The target was a DUF2314 domain-containing protein from unclassified Caudoviricetes.

Target sequence: MLRQKISFINGEEMNRLHPATFEIPSENFRRNVPDGAYVKVGLKKEGEMSERFWAKVTKSRVVDGNIRYEAEVSNDLVFYNYKFGDKIGFGPENVLGYTEN

Starting antibody Fv, numbered sequentially along the heavy (H:) and light (L:) chains: VH: EVQLVQSGAEVKKPGSSVKVSCKASGYTKGIYDIHWVRQAPGQGLEWIGYITTDAVYTKYAQKFQGRVTLTSDKSTSTAYMELSSLRSEDTAVYYCAREISSNYILYVWGQGTTVTVSS VL: DIQMTQSPSSLSASVGDRVTITCRASEHVDNYLSWYQQKPGKVPKLLIYNANADPEGVPSRFSGSGSGTDFTLTISSLQPEDVATYYCQHGFYLPPTFGQGTRLEIK

Predicted complex (target, then binder):
Amino acid sequence: MLRQKISFINGEEMNRLHPATFEIPSENFRRNVPDGAYVKVGLKKEGEMSERFWAKVTKSRVVDGNIRYEAEVSNDLVFYNYKFGDKIGFGPENVLGYTEN
Amino acid sequence: EVQLVQSGAEVKKPGSSVKVSCKASGYTKGIYDIHWVRQAPGQGLEWIGYITTDAVYTKYAQKFQGRVTLTSDKSTSTAYMELSSLRSEDTAVYYCAREISSNYILYVWGQGTTVTVSS
Amino acid sequence: DIQMTQSPSSLSASVGDRVTITCRASEHVDNYLSWYQQKPGKVPKLLIYNANADPEGVPSRFSGSGSGTDFTLTISSLQPEDVATYYCQHGFYLPPTFGQGTRLEIK
């Protein structure tokens, strides 16, 4: 039996698979999230429920040519063991939402 | 543990506006989405929109875009829904609801606010 | 928008009956599906989330199943207090629309 890993939802992949219904922020926004901004991200584990939540971006950097965000969890999660203030990291492909504008 | 208490019933004339409040208790940390859902007499549930508790993010159903404004006051833990240009078909019970997470799972519901629009 | 269609619109059943209510989404919603119970004169109450999960305090006779576009709420043995209207609701993306409801009555 394969061991399942917790991962972030890939919003770019979901948008590609469901272009009419799974909307994500523009590529320009996702690649240029400012420090202090709140973004929506999600965790998943194969065979289990996913959970979307808010995170406050605290830092961005480039690692091996890829943008990486550091953020703080801004909810107490229900289905995964993360709490308000926990630190997480993700990329532009994982940004599922933000203030409209 | 979390409770949502809404403002009282309103009777309004067509063309006016209504502002319904939704006060939350029992939570102290994080950002949550407060959703607004209405139910016309004898009808089903209709989603209006949501706002984050820090008022940074809002989303509206397309049907209500331009007539609804959602606001939130973090210092009082109170969310507000204002619906303008009221019509008779806006007569409904208006609910606020807090989701468990941002999966749009509406776990805690307010008691509802009846808005009646009549001449 | 994703349309949620419930069947039947209403039904009447006897205490002890197994009751099945279906919900169909017009497009794929994965397992982002909730069921709500609204008893007469009361506010809606969450019964099922993520298609098949129960919140604390929901009687075990309620169960959910399905994924994608076809979902089912089952009451294994109907009780008098289950008289209500039942709504499905998707949470796949905005707007999180509701089904039109299924009114359940006791014969």

All structures and binding outcomes here were computed, not measured.

## Round 1

The H:T52K variant showed a large loss of predicted affinity against the starting design, which remained the reference. H:Thr52, in CDR-H2, had rested against target Trp54. The variant could not be placed reliably on the target, so its contacts were unknown, but a long, charged lysine may have fitted poorly beside the indole ring.

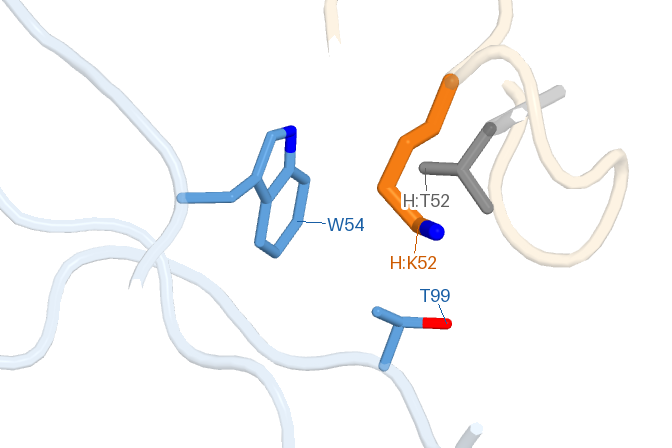
H:T52K beside target Trp54 and Thr99, with the old side chain gray, the new one orange and target residues blue. Throughout, dashed lines are the polar contacts of just the one model drawn; a bond that most other predictions lack is treated as absent in the text.

## Round 2

When H:D33G and H:D54A were introduced, predicted binding improved, and the variant became the reference. In CDR-H1, glycine gave up the salt bridge from H:Asp33 to target Lys40 and its hydrogen bond to Trp54. Neither residue at H:54 engaged the target consistently. Elsewhere, H:Tyr104 gained a hydrogen bond to target Lys40, and H:Ile31 settled against Ser74. Burying the H:Asp33 carboxylate may have cost more than its bonds repaid, although neither mutation was tested alone.

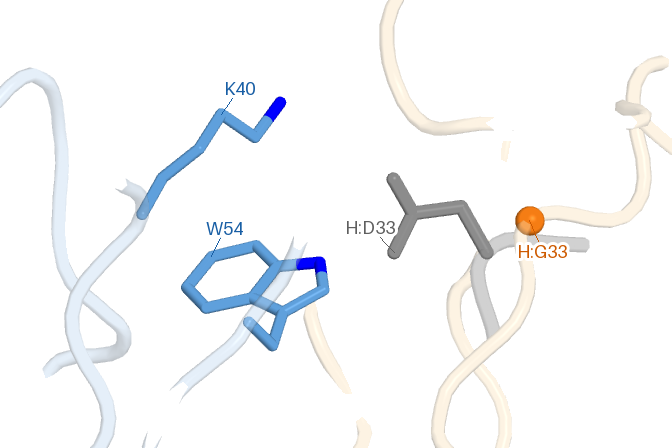
H:D33G with target Lys40 and Trp54.

## Round 3

Predicted affinity after H:I31R, L:H28G and L:A53M was reduced, and the reference stood. H:Arg31 kept isoleucine's contacts with target Tyr38 and Trp54 and bonded to the Asn101 backbone, but lost the packing against Ser74. L:Gly28 largely let go of target His18, while L:Met53 reached Met49. The new contacts apparently did not make up for those surrendered, though no single mutation could be blamed.

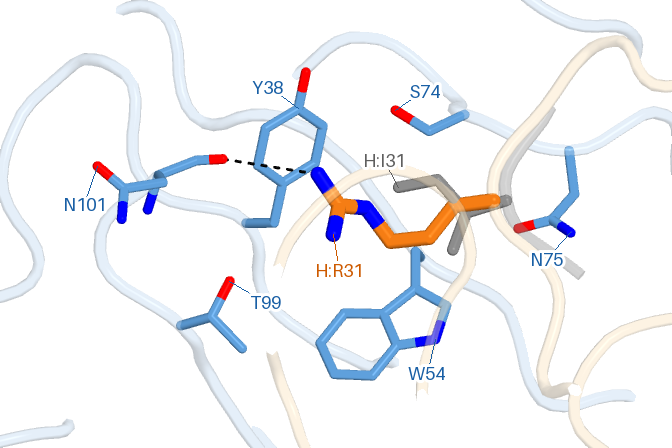
H:I31R with target Tyr38, Trp54, Ser74, Asn75 and Asn101.

## Round 4

Taking on H:G30R, H:S101T and H:Y104F resulted in a loss of predicted binding, and the set was dropped. H:Arg30 formed a salt bridge with target Asp76 and lay against Phe84, in a region glycine had only grazed. H:Thr101 met target Glu51 as serine had. H:Phe104, lacking the tyrosine hydroxyl, lost the hydrogen bond to target Lys40. That bond was a doubtful explanation by itself, since replacing H:Gly30 could also have restricted the CDR-H1 backbone.

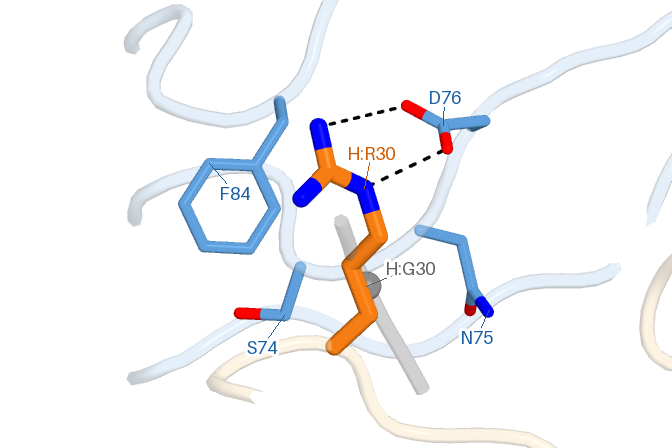
H:G30R with target Ser74, Asn75, Asp76 and Phe84.

## Round 5

Swapped into the reference, H:Y104W did not appreciably alter predicted binding and was not kept. This CDR-H3 position traded its hydrogen bond to target Lys40 for contact with Arg52, while packing loosened between H:Ile31 and target Ser74 and between H:Thr52 and target Trp54. An indole is a good partner for arginine, which may have balanced the losses.

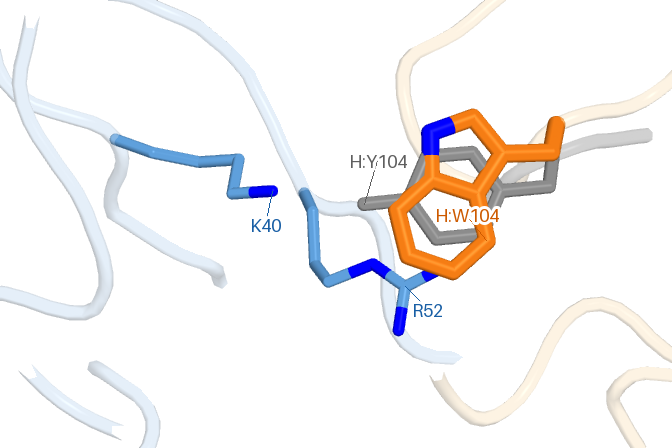
H:Y104W with target Lys40 and Arg52.

## Round 6

The variant with L:G91N and L:Y93P, both in CDR-L3, lost predicted affinity and was set aside. L:Pro93 still touched target Thr21, but the backbone hydrogen bonds from L:91 and L:Phe92 to target Arg52 disappeared, and L:Phe92 moved off His18. Proline's rigid backbone may have reshaped the loop, though its effect was not separated from that of the asparagine.

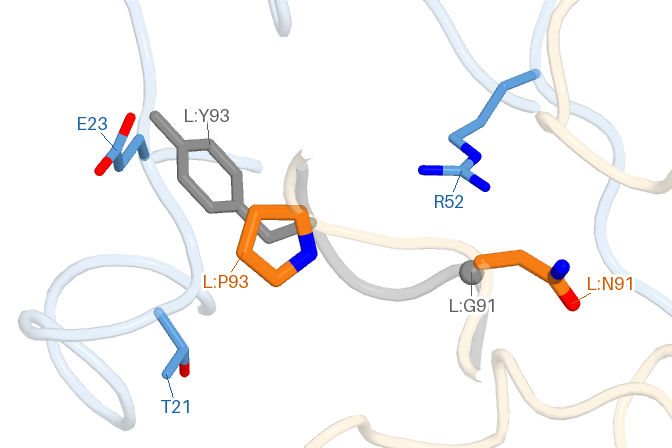
L:Y93P and L:G91N with target Thr21, Glu23 and Arg52.

## Round 7

When H:K29P, H:S102A and L:N31K were introduced, predicted binding held steady, and the reference was retained. H:Pro29 leaned on target Phe84 as lysine had, suggesting that this contact needed no charge. H:Ala102 kept the main-chain hydrogen bond with target Arg52 and stayed against Lys40, while its other packing shifted from Arg52 to Phe53 and Trp54. L:31 made no lasting contact before or after.

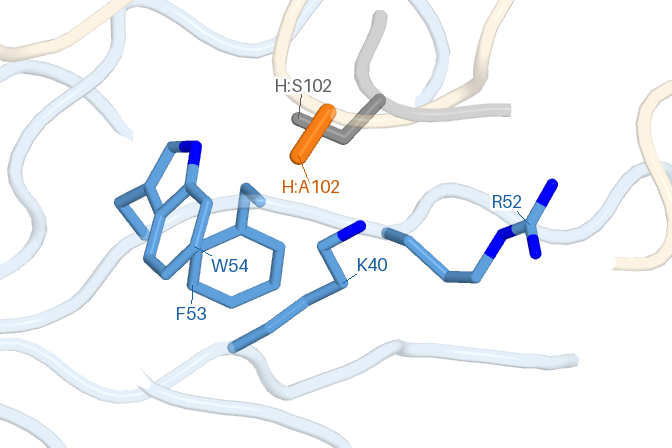
H:S102A with target Lys40, Arg52, Phe53 and Trp54.

## Round 8

Modelled affinity after H:K29F, H:I31R and L:N50Y was sharply reduced, and none of them was kept. In the reference, H:Lys29 had touched target Phe84, H:Ile31 had sat against Tyr38, Trp54 and Ser74, and L:Asn50 had met Met49. Enlarging all of these side chains may have crowded the interface, but no dependable bound structure emerged to show the cause.

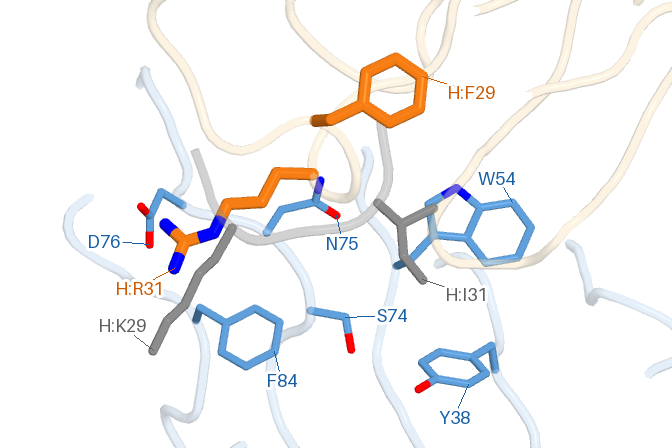
H:I31R and H:K29F, overlaid on the reference pose, with target Tyr38, Trp54, Ser74 and Phe84.

## Round 9

With H:A55I, the result was an improvement in predicted binding and a new reference. Alanine at this CDR-H2 position had only brushed target Tyr38 and Thr99. Isoleucine made full contact with both and reached Trp54 and Asn101, although H:Thr52 slipped off Trp54. The larger, branched hydrocarbon probably covered aromatic surface that a methyl group had left exposed.

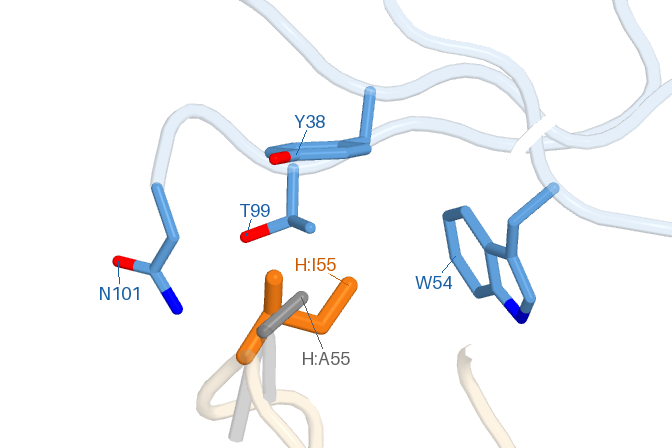
H:A55I with target Tyr38, Trp54, Thr99 and Asn101.

## Round 10

Placed in the reference, L:V29I impaired predicted binding and was discarded. Neither valine nor isoleucine at this CDR-L1 position held any persistent contact with the target, so the contacts did not explain the loss.

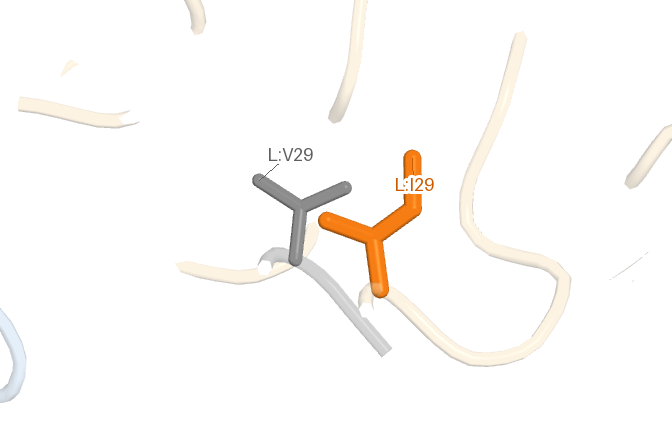
L:V29I, with no target residue near enough to be drawn.

## Round 11

The H:T28S variant came out about level in predicted affinity and was not adopted. This CDR-H1 position did not engage the target with either side chain, consistent with the missing methyl group mattering little. A new contact between H:Asn103 and target Met49 brought no evident benefit.

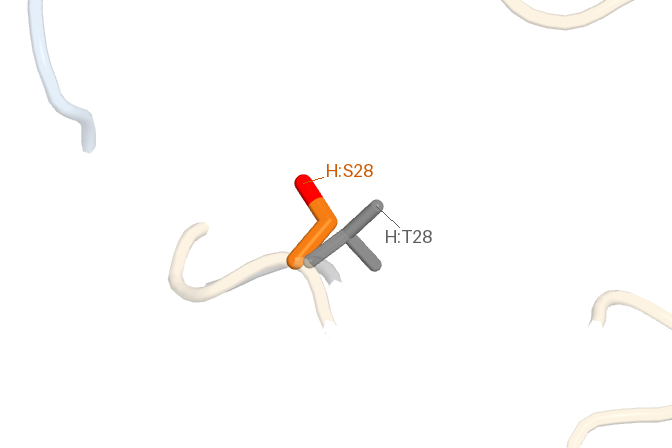
H:T28S, with no target residue within drawing range.

## Round 12

When H:I31D, H:Y104W and L:Y49M entered the reference, predicted binding declined, and the set was rejected. H:Asp31 kept a backbone hydrogen bond to target Asn75 but left Tyr38, Trp54 and Ser74. H:Trp104 lost the bond to target Lys40 and only skimmed Arg52. In the framework, L:Met49 retained target Phe79 and added target Met49. A carboxylate suits an aromatic patch poorly, and H:Y104W alone had been neutral in an earlier reference, so H:I31D was a plausible but unproven cause.

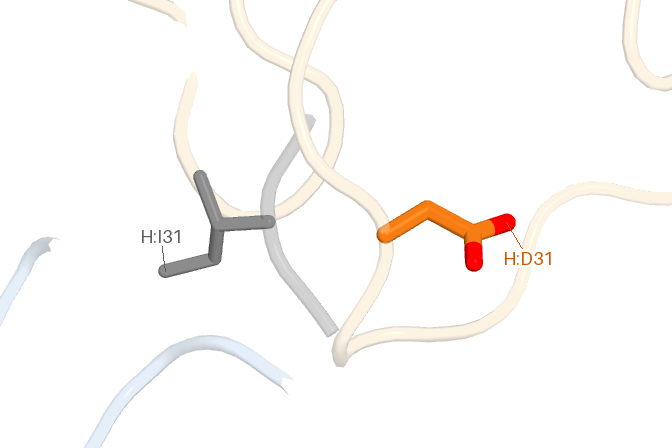
H:I31D, with the earlier binder overlaid on the new pose and no target residue close enough to be drawn.

## Round 13

Predicted affinity after H:S102A alone was essentially unchanged, and the reference stayed. Like serine, alanine nestled against target Lys40 and Arg52 and paired its backbone with that of Arg52. The hydroxyl therefore seemed dispensable at this CDR-H3 position.

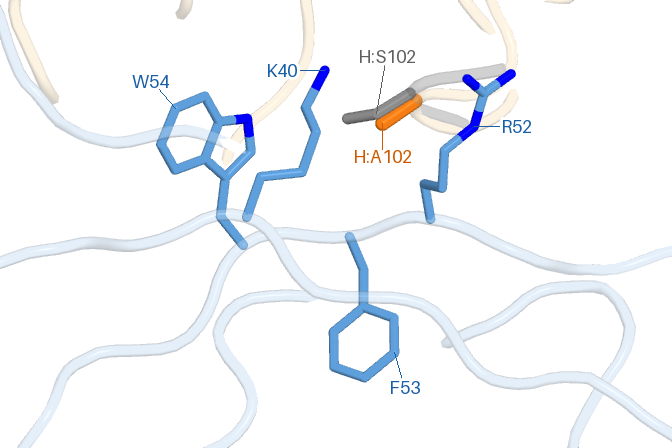
H:S102A beside target Lys40, Arg52, Phe53 and Trp54.

## Round 14

Giving the binder H:S102D produced no real change in computed binding, so it was not carried forward. Aspartate preserved serine's packing against target Lys40 and Arg52, still bonded to Arg52 through its backbone, and added a salt bridge to Lys40. The cost of stripping water from the charges may have cancelled their attraction.

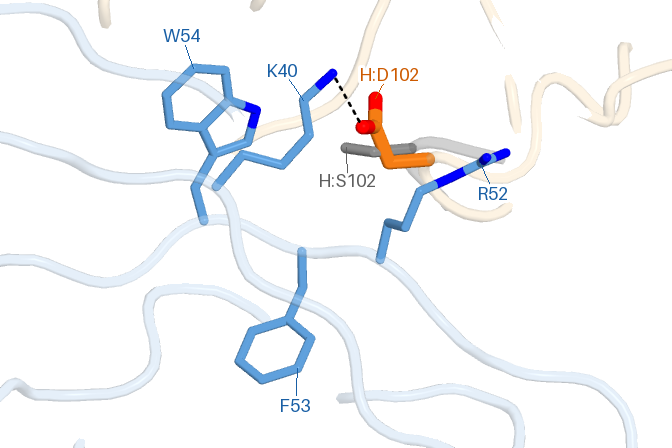
H:S102D with target Lys40, Arg52, Phe53 and Trp54.

## Round 15

Swapped in together, H:S102A, L:G91N and L:L94E boosted predicted binding, and this variant became the reference. H:Ala102 added contact with target Phe53. L:Asn91 kept the backbone hydrogen bond to target Arg52 that had been lost when it accompanied L:Pro93. L:Glu94 formed a salt bridge with target Lys40, where leucine had found no regular partner. Since H:S102A alone had been neutral, the gain probably involved one or both light-chain mutations, but their shares were unresolved.

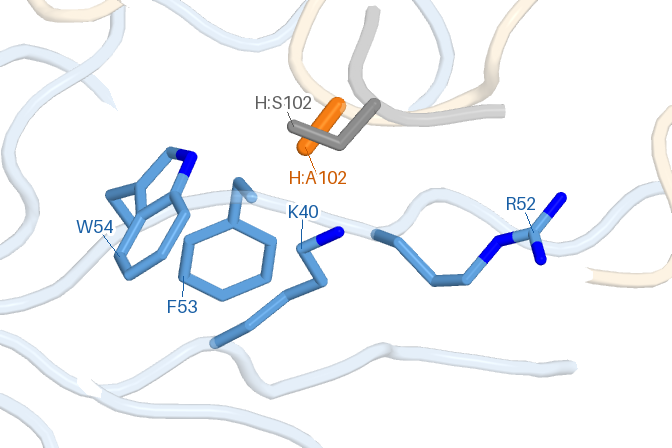
H:S102A among target Lys40, Arg52, Phe53 and Trp54.

## Round 16

The L:Y93K variant showed a loss of predicted affinity and was not retained. L:Tyr93 had lain across the target loop at Thr21, Phe22 and Glu23. Lysine kept Thr21 and made a salt bridge with Glu23 but gave up Phe22, and neighbouring L:Phe92 lost target Met14. An ion pair appeared to be a poor exchange for the broad contact of a ring.

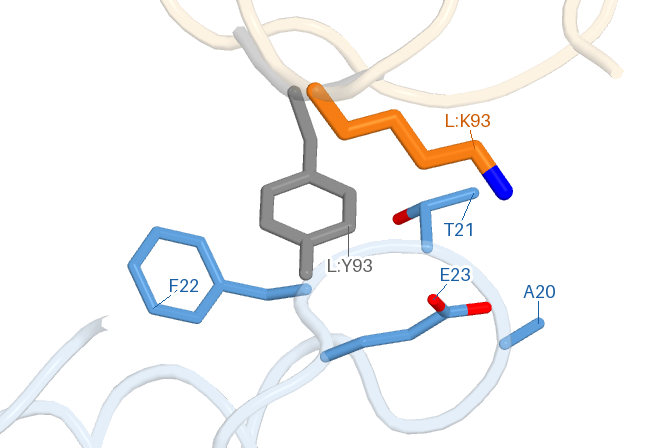
L:Y93K with target Ala20, Thr21, Phe22 and Glu23.

## Round 17

When L:Y93H was introduced, predicted binding improved, and the mutation joined the reference. Histidine preserved tyrosine's contacts with target Thr21, Phe22 and Glu23 and added a hydrogen bond to the Glu23 backbone. Farther away, the H:Ala54 backbone bonded to target Asn101. The smaller ring probably kept a flat face against the loop while bringing a nitrogen within reach of its main chain.

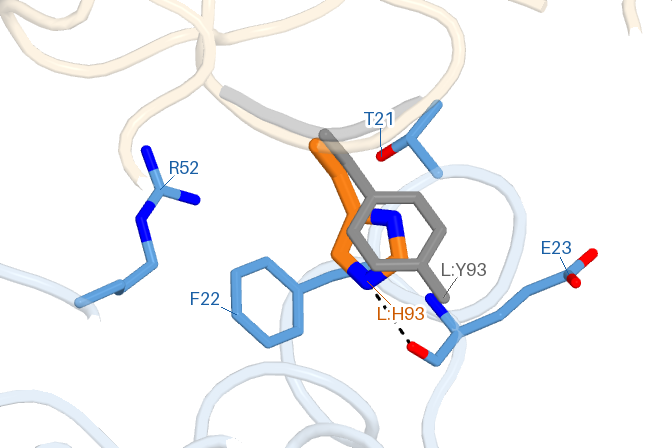
L:Y93H with target Thr21, Phe22, Glu23 and Arg52.

## The resulting design

The round 17 variant was the best overall, with predicted binding far better than at the start. It carried H:D33G, H:D54A, H:A55I, H:S102A, L:G91N, L:Y93H and L:L94E.

Final sequences: VH: EVQLVQSGAEVKKPGSSVKVSCKASGYTKGIYGIHWVRQAPGQGLEWIGYITTAIVYTKYAQKFQGRVTLTSDKSTSTAYMELSSLRSEDTAVYYCAREISANYILYVWGQGTTVTVSS VL: DIQMTQSPSSLSASVGDRVTITCRASEHVDNYLSWYQQKPGKVPKLLIYNANADPEGVPSRFSGSGSGTDFTLTISSLQPEDVATYYCQHNFHEPPTFGQGTRLEIK

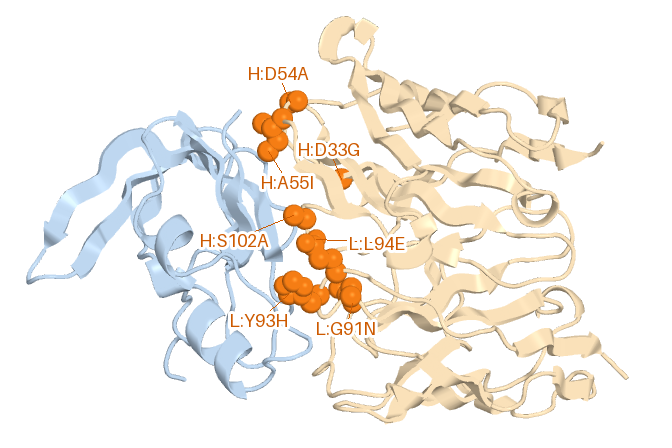
The whole final complex, with the target pale blue, the binder pale orange and side chains that differ from the start as orange spheres.

## What the predictions favored

The predictions favored branched hydrophobic side chains against target Tyr38 and Trp54. The evidence was direct for H:Ile55 and indirect for H:Ile31, whose charged replacements always fared worse but were never tried alone. On the target loop from Thr21 to Glu23, they favored a ring at L:93, with histidine ahead of tyrosine, beside L:Phe92 resting on target Met14, His18 and Phe22.

Target Arg52 was held by backbone hydrogen bonds from H:102, H:103, L:91 and L:92, which suggested that the shape of both CDR3 loops was worth preserving. Serine, alanine and aspartate served about equally at H:102, as did tyrosine and tryptophan at H:104. H:Gly33 with H:Ala54, and L:Asn91 with L:Glu94 and H:Ala102, were favored as sets.

Salt bridges were an unreliable guide to predicted affinity: those added by single mutations did not help, and the one from L:Glu94 was not evident in the final model, where H:Tyr50 and H:Tyr104 hydrogen-bonded to target Lys40. The predictions argued most clearly against lysine at H:52, and also against lysine at L:93 and isoleucine at L:29. With less certainty, they discouraged proline at L:93, charge at H:31, and simultaneous added bulk at H:29, H:31 and L:50.